# Substitutions in a minibinder against a polyketide cyclase

The target is a polyketide cyclase from Intrasporangiaceae, possibly one domain of a longer protein.

Target sequence: MPRLWRFAHDWLVPASVEDVYAVCAAVDAYPTWWREIRSIERVDAESGWAEVRSVLPYTLRMLITREVEDEATGRLRVRLEGDLTGWAEFRVSPSAKEGANSVAAVAFRQEVEVTAPLLGRVAPALAPALRANHAWMMRSCRDGMLRALG

Starting binder sequence: QENVTKEDIEAAIKKLEEKAKPFLEANPELKEAIEKVKKLINKPKYLGIANFFLQTLINLGEGHKEDPSDPEEDEELFLIVVTSFIKFLKSLE

The two are predicted to dock like this:
Amino acid sequence: MPRLWRFAHDWLVPASVEDVYAVCAAVDAYPTWWREIRSIERVDAESGWAEVRSVLPYTLRMLITREVEDEATGRLRVRLEGDLTGWAEFRVSPSAKEGANSVAAVAFRQEVEVTAPLLGRVAPALAPALRANHAWMMRSCRDGMLRALG
Amino acid sequence: QENVTKEDIEAAIKKLEEKAKPFLEANPELKEAIEKVKKLINKPKYLGIANFFLQTLINLGEGHKEDPSDPEEDEELFLIVVTSFIKFLKSLE
């Protein structure tokens, strides 16, 4: 059984680093543009409960806690606890311009264990489905981000 | 805690044939997998996992209908799940 799952995704957004970072940092608003983030219920200034459902018939529930919020370096990192345990991070940096238009590079990184009791016990056997589930929601993230900033 | 029944599997297969028809036509191995699932109905401890795969494929089919903007990626993700499903079913033989 794999102990840690690692994910990496990268895409370009035709918007300024500042505008893209602001979208990433507004975690409360994720359900309005990132379809698989079904709800965010704020607990306090630094944390909230997230419910996530992609294509698998299972809703993941996690406490997310802000761990890094550093606009100068373009980083937003959260700690995850619950059905997944670990961290997720957006890094937003300048990219090549297209004429006079800003382009930002978005790097998403995540490292988690599957800690939901029953799902964790079968996760290695279901690895390709879990990776497809993640890929689906990250494409949705990219497309949703482009719409929110377009 | 939720027990998947024979009737649940039969309903899931029907829904899959409706919601993912183009992918079923493109993937004859999935038709074989569906027939194997029908033979599993008498082994209730595996119906939960079978239903997990069926519901995932249904949701991919529904997602494709709602947003067909990248049909090649949709087909690729569908095939990944189908392959995993077939591998699971073979492990029961």

The structures are computed rather than measured, and so is every effect on binding, which is judged from how a structure prediction model scores the interface.

## Binder helix 3 against the target's Val55–Pro57 loop

Trial 1 is F52T, on binder helix 3. According to the prediction, F52T makes the binder much worse at holding the target than its parent, here the starting design. In the parent, Phe52 packs on the target's Leu56, Pro57 and Leu126. Thr52 keeps Pro57 and Leu126, loses Leu56, and gains packing and a hydrogen bond with Tyr58. The likely reason is size: threonine offers much less nonpolar surface than phenylalanine, and one hydrogen bond does not make up for it. The parent is unchanged.

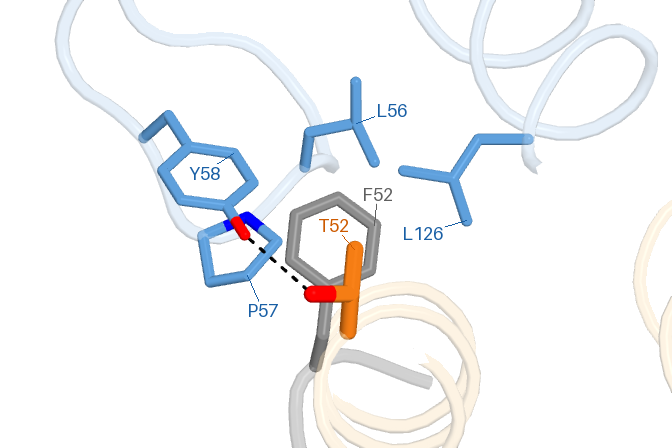
Close-up of F52T with target residues Leu56, Pro57, Tyr58 and Leu126; the old side chain is gray, the new one orange and the target's residues blue. In every panel, a dashed line is a polar contact in that particular model; the description keeps to bonds found in a majority of the models.

Trial 2 is L60Y, two helical turns further along helix 3. After L60Y, the binder is predicted to bind far more loosely. Leu60 packs on the target's Val55 and Trp136, whereas the model finds no reliable placement for Tyr60. The bulkier, partly polar tyrosine may not fit the space that leucine fills. The starting design remains the parent.

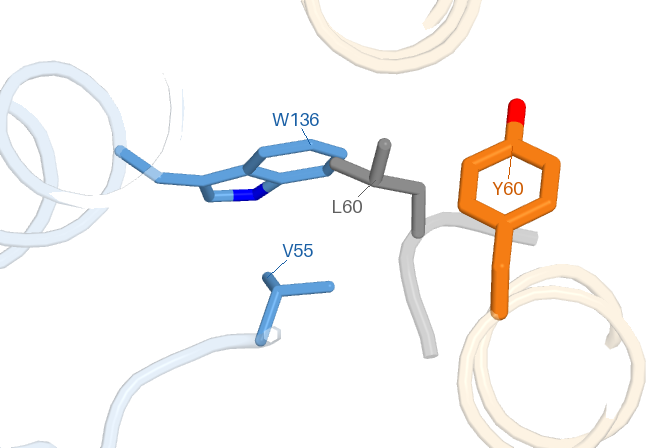
Close-up of L60Y with target residues Val55 and Trp136.

## The surface around the target's Trp136 and Arg139

Trial 3 is K65A+D74N, one substitution late in helix 3 and one early in helix 4. The variant is scored against the parent, and its predicted binding is judged better. Residue 65 has no steady contact with the target before or after. Asp74 packs on the target's Trp136 and forms a salt bridge with Arg139; Asn74 keeps the packing and replaces the salt bridge with a hydrogen bond. These contacts do not explain the gain, and the pair cannot be separated. Both substitutions carry forward into the new parent.

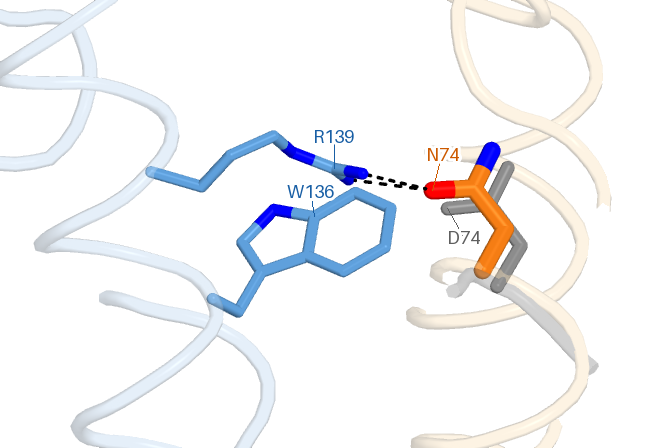
Close-up of D74N with target residues Trp136 and Arg139.

Trial 4 is N59R+L77A, on helices 3 and 4. The variant's predicted affinity probably sinks far below the parent's. In the parent, the Asn59 side chain hydrogen-bonds to the backbone of the target's Val55 and packs on that residue, while Leu77 packs on Ala132, Ala135 and Trp136. Neither replacement is placed with confidence. Arginine is larger and charged, and alanine gives up most of leucine's nonpolar surface, so either change could do harm. The parent stays as it was.

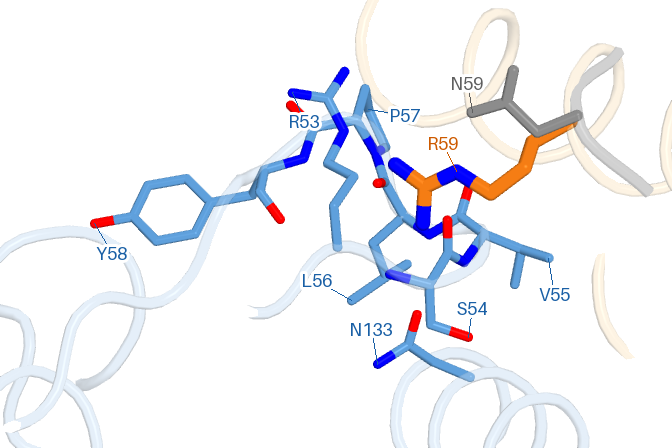
Close-up of N59R, laid onto the earlier design's pose, with target residues Arg53, Ser54, Val55, Leu56, Pro57, Tyr58 and Asn133.

Trial 5 is G63A, on helix 3. Put simply, G63A is predicted to make this binder stick to the target much less tightly. Gly63 makes only marginal contact with the target's Trp136, and Ala63 packs against it. More contact does not help here, perhaps because even one added methyl group crowds a tight spot. Gly63 is retained.

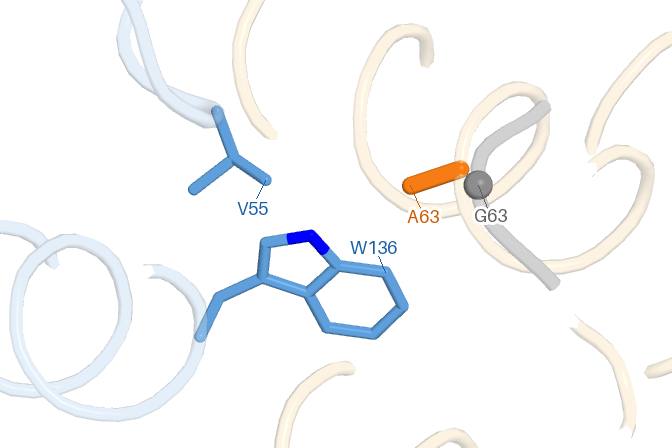
Close-up of G63A with target residues Val55 and Trp136.

## Binder helix 4 against the target's Pro128 and Arg139

Trial 6 is L24K+I80M, on helices 2 and 4. According to the prediction, this pair makes the binder better at holding the target. Residue 24 has no steady target contact in either version. Ile80 packs on the target's Pro128, and Met80 adds Ala132. Methionine's longer, flexible side chain may account for the wider reach, though the trial does not isolate its effect from that of L24K. Both substitutions join the parent.

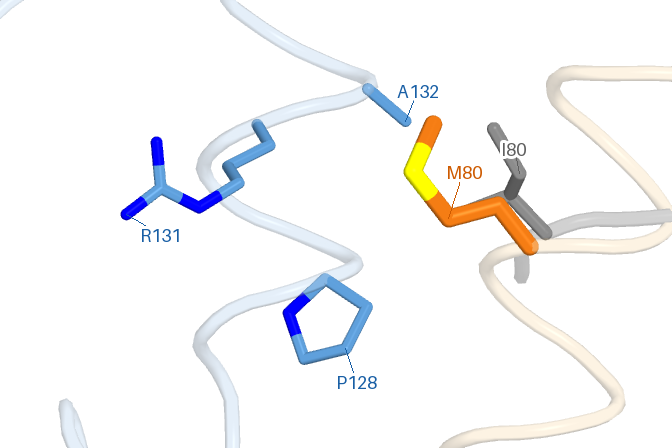
Close-up of I80M with target residues Pro128, Arg131 and Ala132.

Trial 7 is E73K+S84H, both on helix 4. After E73K+S84H, the binder is predicted to bind far more loosely. Glu73 packs on the target's Arg139 and forms a salt bridge with it; Lys73 hardly meets that residue. His84 still packs on Pro128, as Ser84 does, and binder Met80 gains packing on Arg131. Placing lysine's positive charge near arginine is a plausible cause, but the share due to S84H is unknown. Neither substitution is kept.

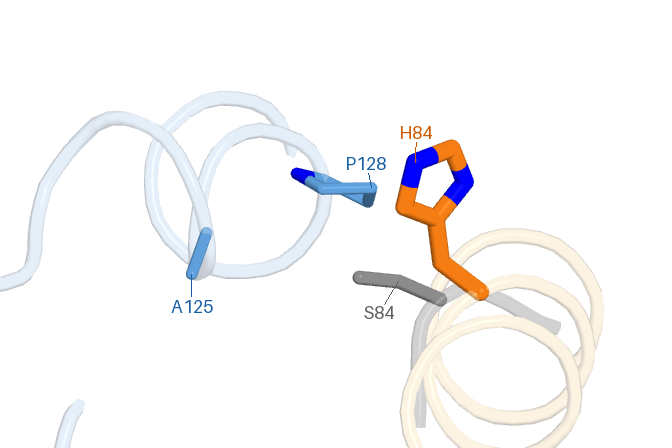
Close-up of S84H with target residues Ala125 and Pro128.

## Helix 3 and its neighbors at the target loop

Trial 8 is T56N+E73W, on helices 3 and 4. The variant is scored against the parent, and its predicted binding is judged far worse. Thr56 packs on the target's Val55 and Leu56, and Glu73 holds its salt bridge with Arg139. In the variant, the positions of both new side chains are too uncertain to read. Tryptophan cannot supply glutamate's negative charge, which may matter, but T56N could contribute too. The parent does not change.

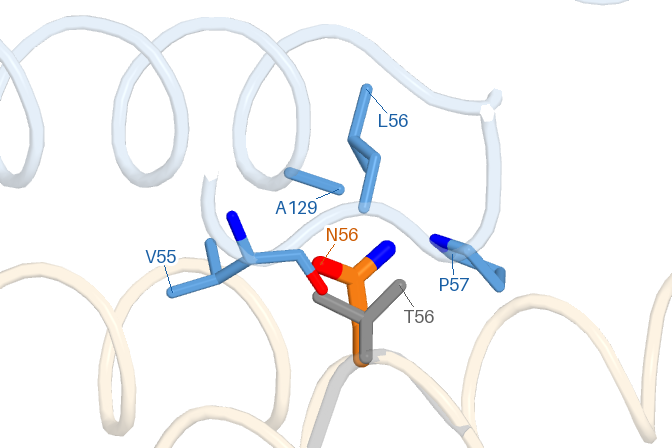
Close-up of T56N, laid onto the earlier design's pose, with target residues Val55, Leu56, Pro57 and Ala129.

Trial 9 is Q55A+L60E, both on helix 3. The variant's predicted affinity probably sinks far below the parent's. Gln55 packs on the target's Pro57, and Leu60 on Val55 and Trp136; the model commits to no placement for either replacement. A charged glutamate in leucine's nonpolar surroundings is a likely problem, although the loss of glutamine's longer side chain may add to it. The parent keeps Gln55 and Leu60.

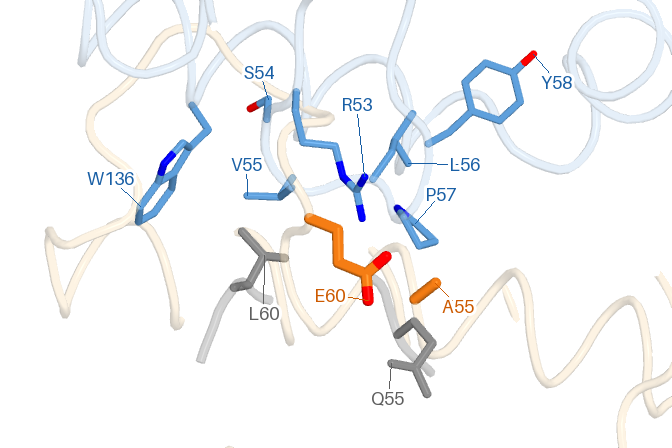
Close-up of L60E and Q55A, laid onto the earlier design's pose, with target residues Arg53, Ser54, Val55, Leu56, Pro57, Tyr58 and Trp136.

Trial 10 is Q1Y+T56M, at the binder's N-terminus and on helix 3. Put simply, Q1Y+T56M is predicted to make this binder stick to the target much less tightly. Gln1 packs on the target's Leu118, a contact Tyr1 does not steadily replace. Met56 keeps Val55 and Leu56 and adds Ala129 and Asn133, while binder Leu77 loses Ala135. The larger methionine may disturb its surroundings, but the two substitutions cannot be told apart. The parent stands.

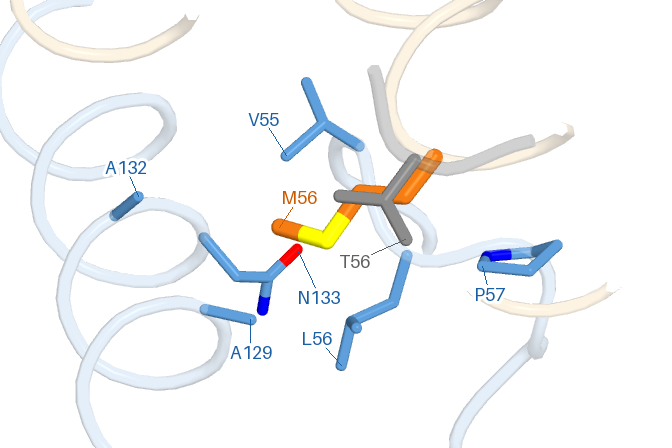
Close-up of T56M with target residues Val55, Leu56, Pro57, Ala129, Ala132 and Asn133.

## Helix 4 from Arg139 to Ala125

Trial 11 is E73R+N74D, at adjacent helix 4 positions; N74D restores the starting residue. According to the prediction, this pair makes the binder worse at holding the target. Arg73 has no steady target contact, so Glu73's packing and salt bridge with the target's Arg139 disappear. Asp74 keeps Trp136 and exchanges the hydrogen bond with Arg139 for a salt bridge. Like charges at Arg73 and Arg139 offer one explanation, with N74D's part unresolved. The parent retains Glu73 and Asn74.

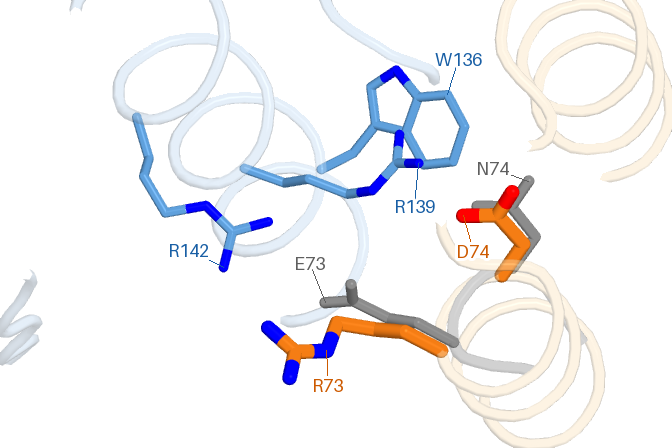
Close-up of N74D and E73R with target residues Trp136, Arg139 and Arg142.

Trial 12 is S84F, near the end of helix 4. After S84F, the binder is predicted to bind far more loosely. Ser84 packs on the target's Pro128; Phe84 does too and adds Ala125, while binder Met80 gains Arg131. The added contacts do not explain the loss, though the large ring may be too bulky for a site that holds serine. Ser84 stays.

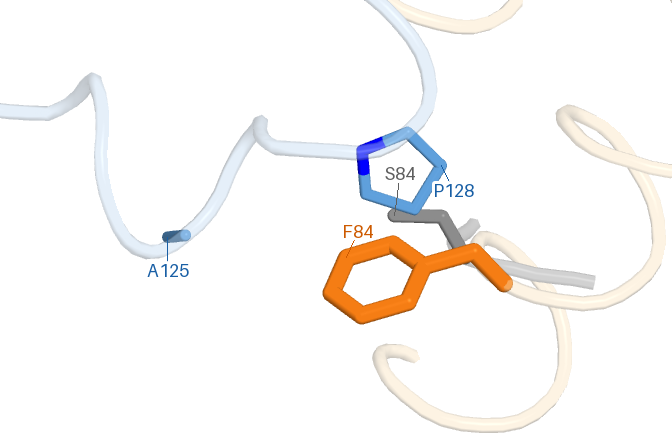
Close-up of S84F with target residues Ala125 and Pro128.

## Phe52 and its helix 4 partners

Trial 13 is F52L+E73R, on helices 3 and 4. The variant is scored against the parent, and its predicted binding is judged far worse. In the current parent, Phe52 packs on the target's Leu56, Pro57, Leu119 and Leu126. Leu52 keeps Pro57 and Leu126, gains Tyr58 and loses the other two. Arg73 only grazes Ala135 and Arg139, and Glu73's salt bridge is gone. The smaller side chain and the reversed charge may both contribute. The parent is retained.

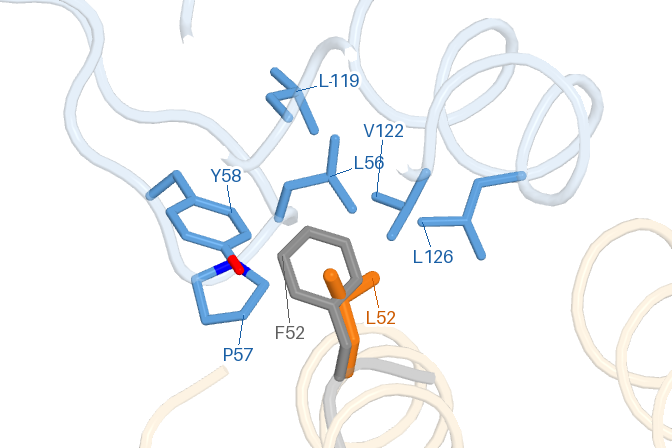
Close-up of F52L with target residues Leu56, Pro57, Tyr58, Leu119, Val122 and Leu126.

Trial 14 is F52Y+V81A, on helices 3 and 4. The variant's predicted affinity probably sinks far below the parent's. Tyr52 keeps Pro57 and gains Tyr58, but loses the target's Leu56, Leu119 and Leu126. Val81 packs on Ala129, whereas Ala81 makes only slight contact with Ala132; Met80 gains Arg131. Tyrosine's polar hydroxyl may suit the leucine-rich surroundings poorly, though V81A also removes nonpolar surface. Neither substitution advances.

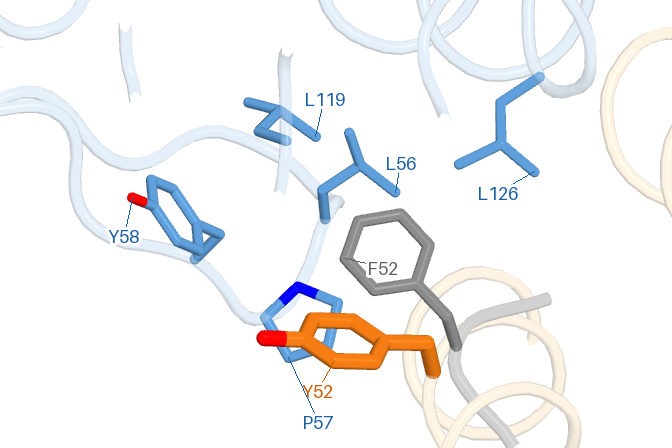
Close-up of F52Y with target residues Leu56, Pro57, Tyr58, Leu119 and Leu126.

## Positions 74, 56 and 60 around Val55 and Trp136

Trial 15 is N74L, on helix 4. Put simply, N74L is predicted to make this binder stick to the target much less tightly. Leu74 still packs on the target's Trp136 and adds packing on Arg139, but Asn74's hydrogen bond to Arg139 is lost. Elsewhere, binder Asp67 gains a salt bridge and Ser69 a hydrogen bond with Arg139, and Met80 packs on Arg131. Leucine's inability to hydrogen-bond through its side chain is the likeliest fault. Asn74 remains in the parent.

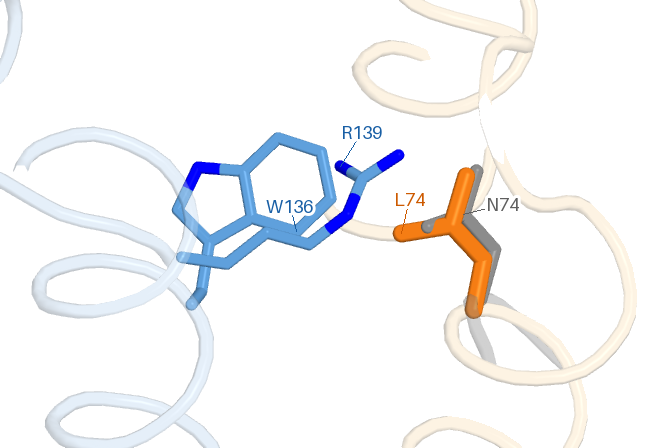
Close-up of N74L with target residues Trp136 and Arg139.

Trial 16 is T56I, on helix 3. According to the prediction, T56I makes the binder much worse at holding the target. Thr56 packs on the target's Val55 and Leu56; Ile56 keeps Leu56 and trades Val55 for Pro57. Losing threonine's polar hydroxyl may matter, but so modest a shift in contacts does not explain so large a drop. Thr56 is kept.

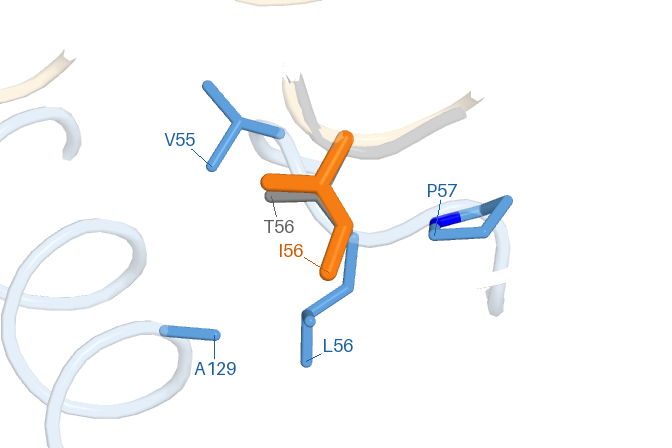
Close-up of T56I with target residues Val55, Leu56, Pro57 and Ala129.

Trial 17 is L60M, on helix 3. After L60M, the binder is predicted to bind more tightly. Met60 packs on the target's Val55 and Trp136, just as Leu60 does. Nearby, binder Asp67 gains salt bridges with Arg139 and Arg147, and Asp70 gains one with Arg142, while Glu73 loses its salt bridge with Arg139. Methionine keeps the site nonpolar, and the added charge pairing may explain the gain. L60M enters the parent.

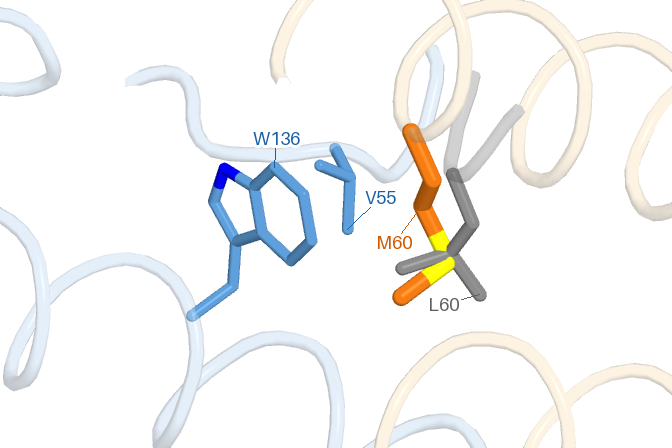
Close-up of L60M with target residues Val55 and Trp136.

Trial 18 is N74W, on helix 4. The variant is scored against the parent, and its predicted binding is judged far worse. Trp74 packs on the target's Val55 and Trp136 but loses Asn74's hydrogen bond to Arg139. Met60 exchanges Trp136 for Ala132, Thr56 loses Val55, and Asp67 loses its salt bridge with Arg139. Ser69 gains a hydrogen bond to Arg139 through its own backbone, and Val81 gains Pro128. The bulky tryptophan probably disturbs its neighbors. The parent is not replaced.

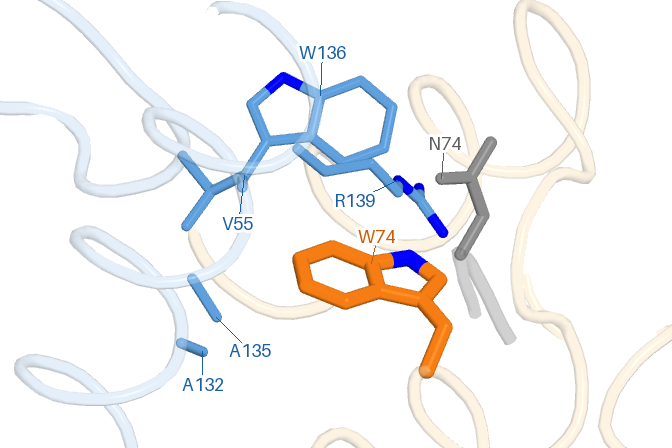
Close-up of N74W with target residues Val55, Ala132, Ala135, Trp136 and Arg139.

## The complete interface

The best design overall is the variant from trial 17, which carries L24K, L60M, K65A, D74N and I80M. It is predicted to bind far better than the starting design, with a confidently modelled interface.

Final binder sequence: QENVTKEDIEAAIKKLEEKAKPFKEANPELKEAIEKVKKLINKPKYLGIANFFLQTLINMGEGHAEDPSDPEENEELFLMVVTSFIKFLKSLE

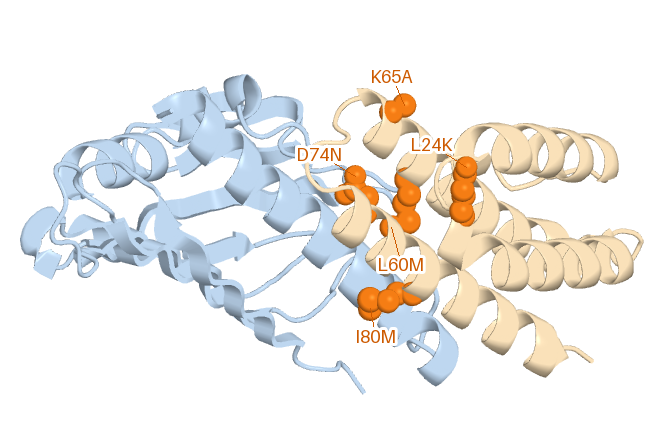
The whole final complex, with the target pale blue, the binder pale orange and the side chains that differ from the start shown as orange spheres.

## What this target wants from a binder

The predictions favor a nonpolar helix 3 face against the target's Val55–Pro57 loop and Trp136. Position 52 calls for phenylalanine: threonine alone scores far worse, as do leucine and tyrosine in combined trials. Position 60 favors a flexible nonpolar side chain, with methionine ahead of leucine; tyrosine fails alone and glutamate fails alongside Q55A. Threonine is the best residue tried at 56, and glycine is preferred to alanine at 63. Asn59 and Leu77 also look worth keeping, though they were changed only together.

Around the target's Arg139, the predictions favor polar and acidic side chains on the binder. Asparagine suits position 74, where leucine and tryptophan each score far worse; its advantage over aspartate is less certain, because both comparisons include a second substitution. Glutamate is favored at 73, since lysine, arginine and tryptophan all appear in losing combinations. Asp67 and Asp70 pair with target arginines in the final model, but both also lie near the like-charged Asp143, a possible cost that no trial tests.

Further along helix 4, methionine at 80 is promising but not isolated from L24K, and serine at 84 is preferred to phenylalanine. The main things to avoid are positive charge facing Arg139, bulk at tight positions, and the assumption that more contacts mean stronger predicted binding: G63A and S84F both add contact and still score far worse.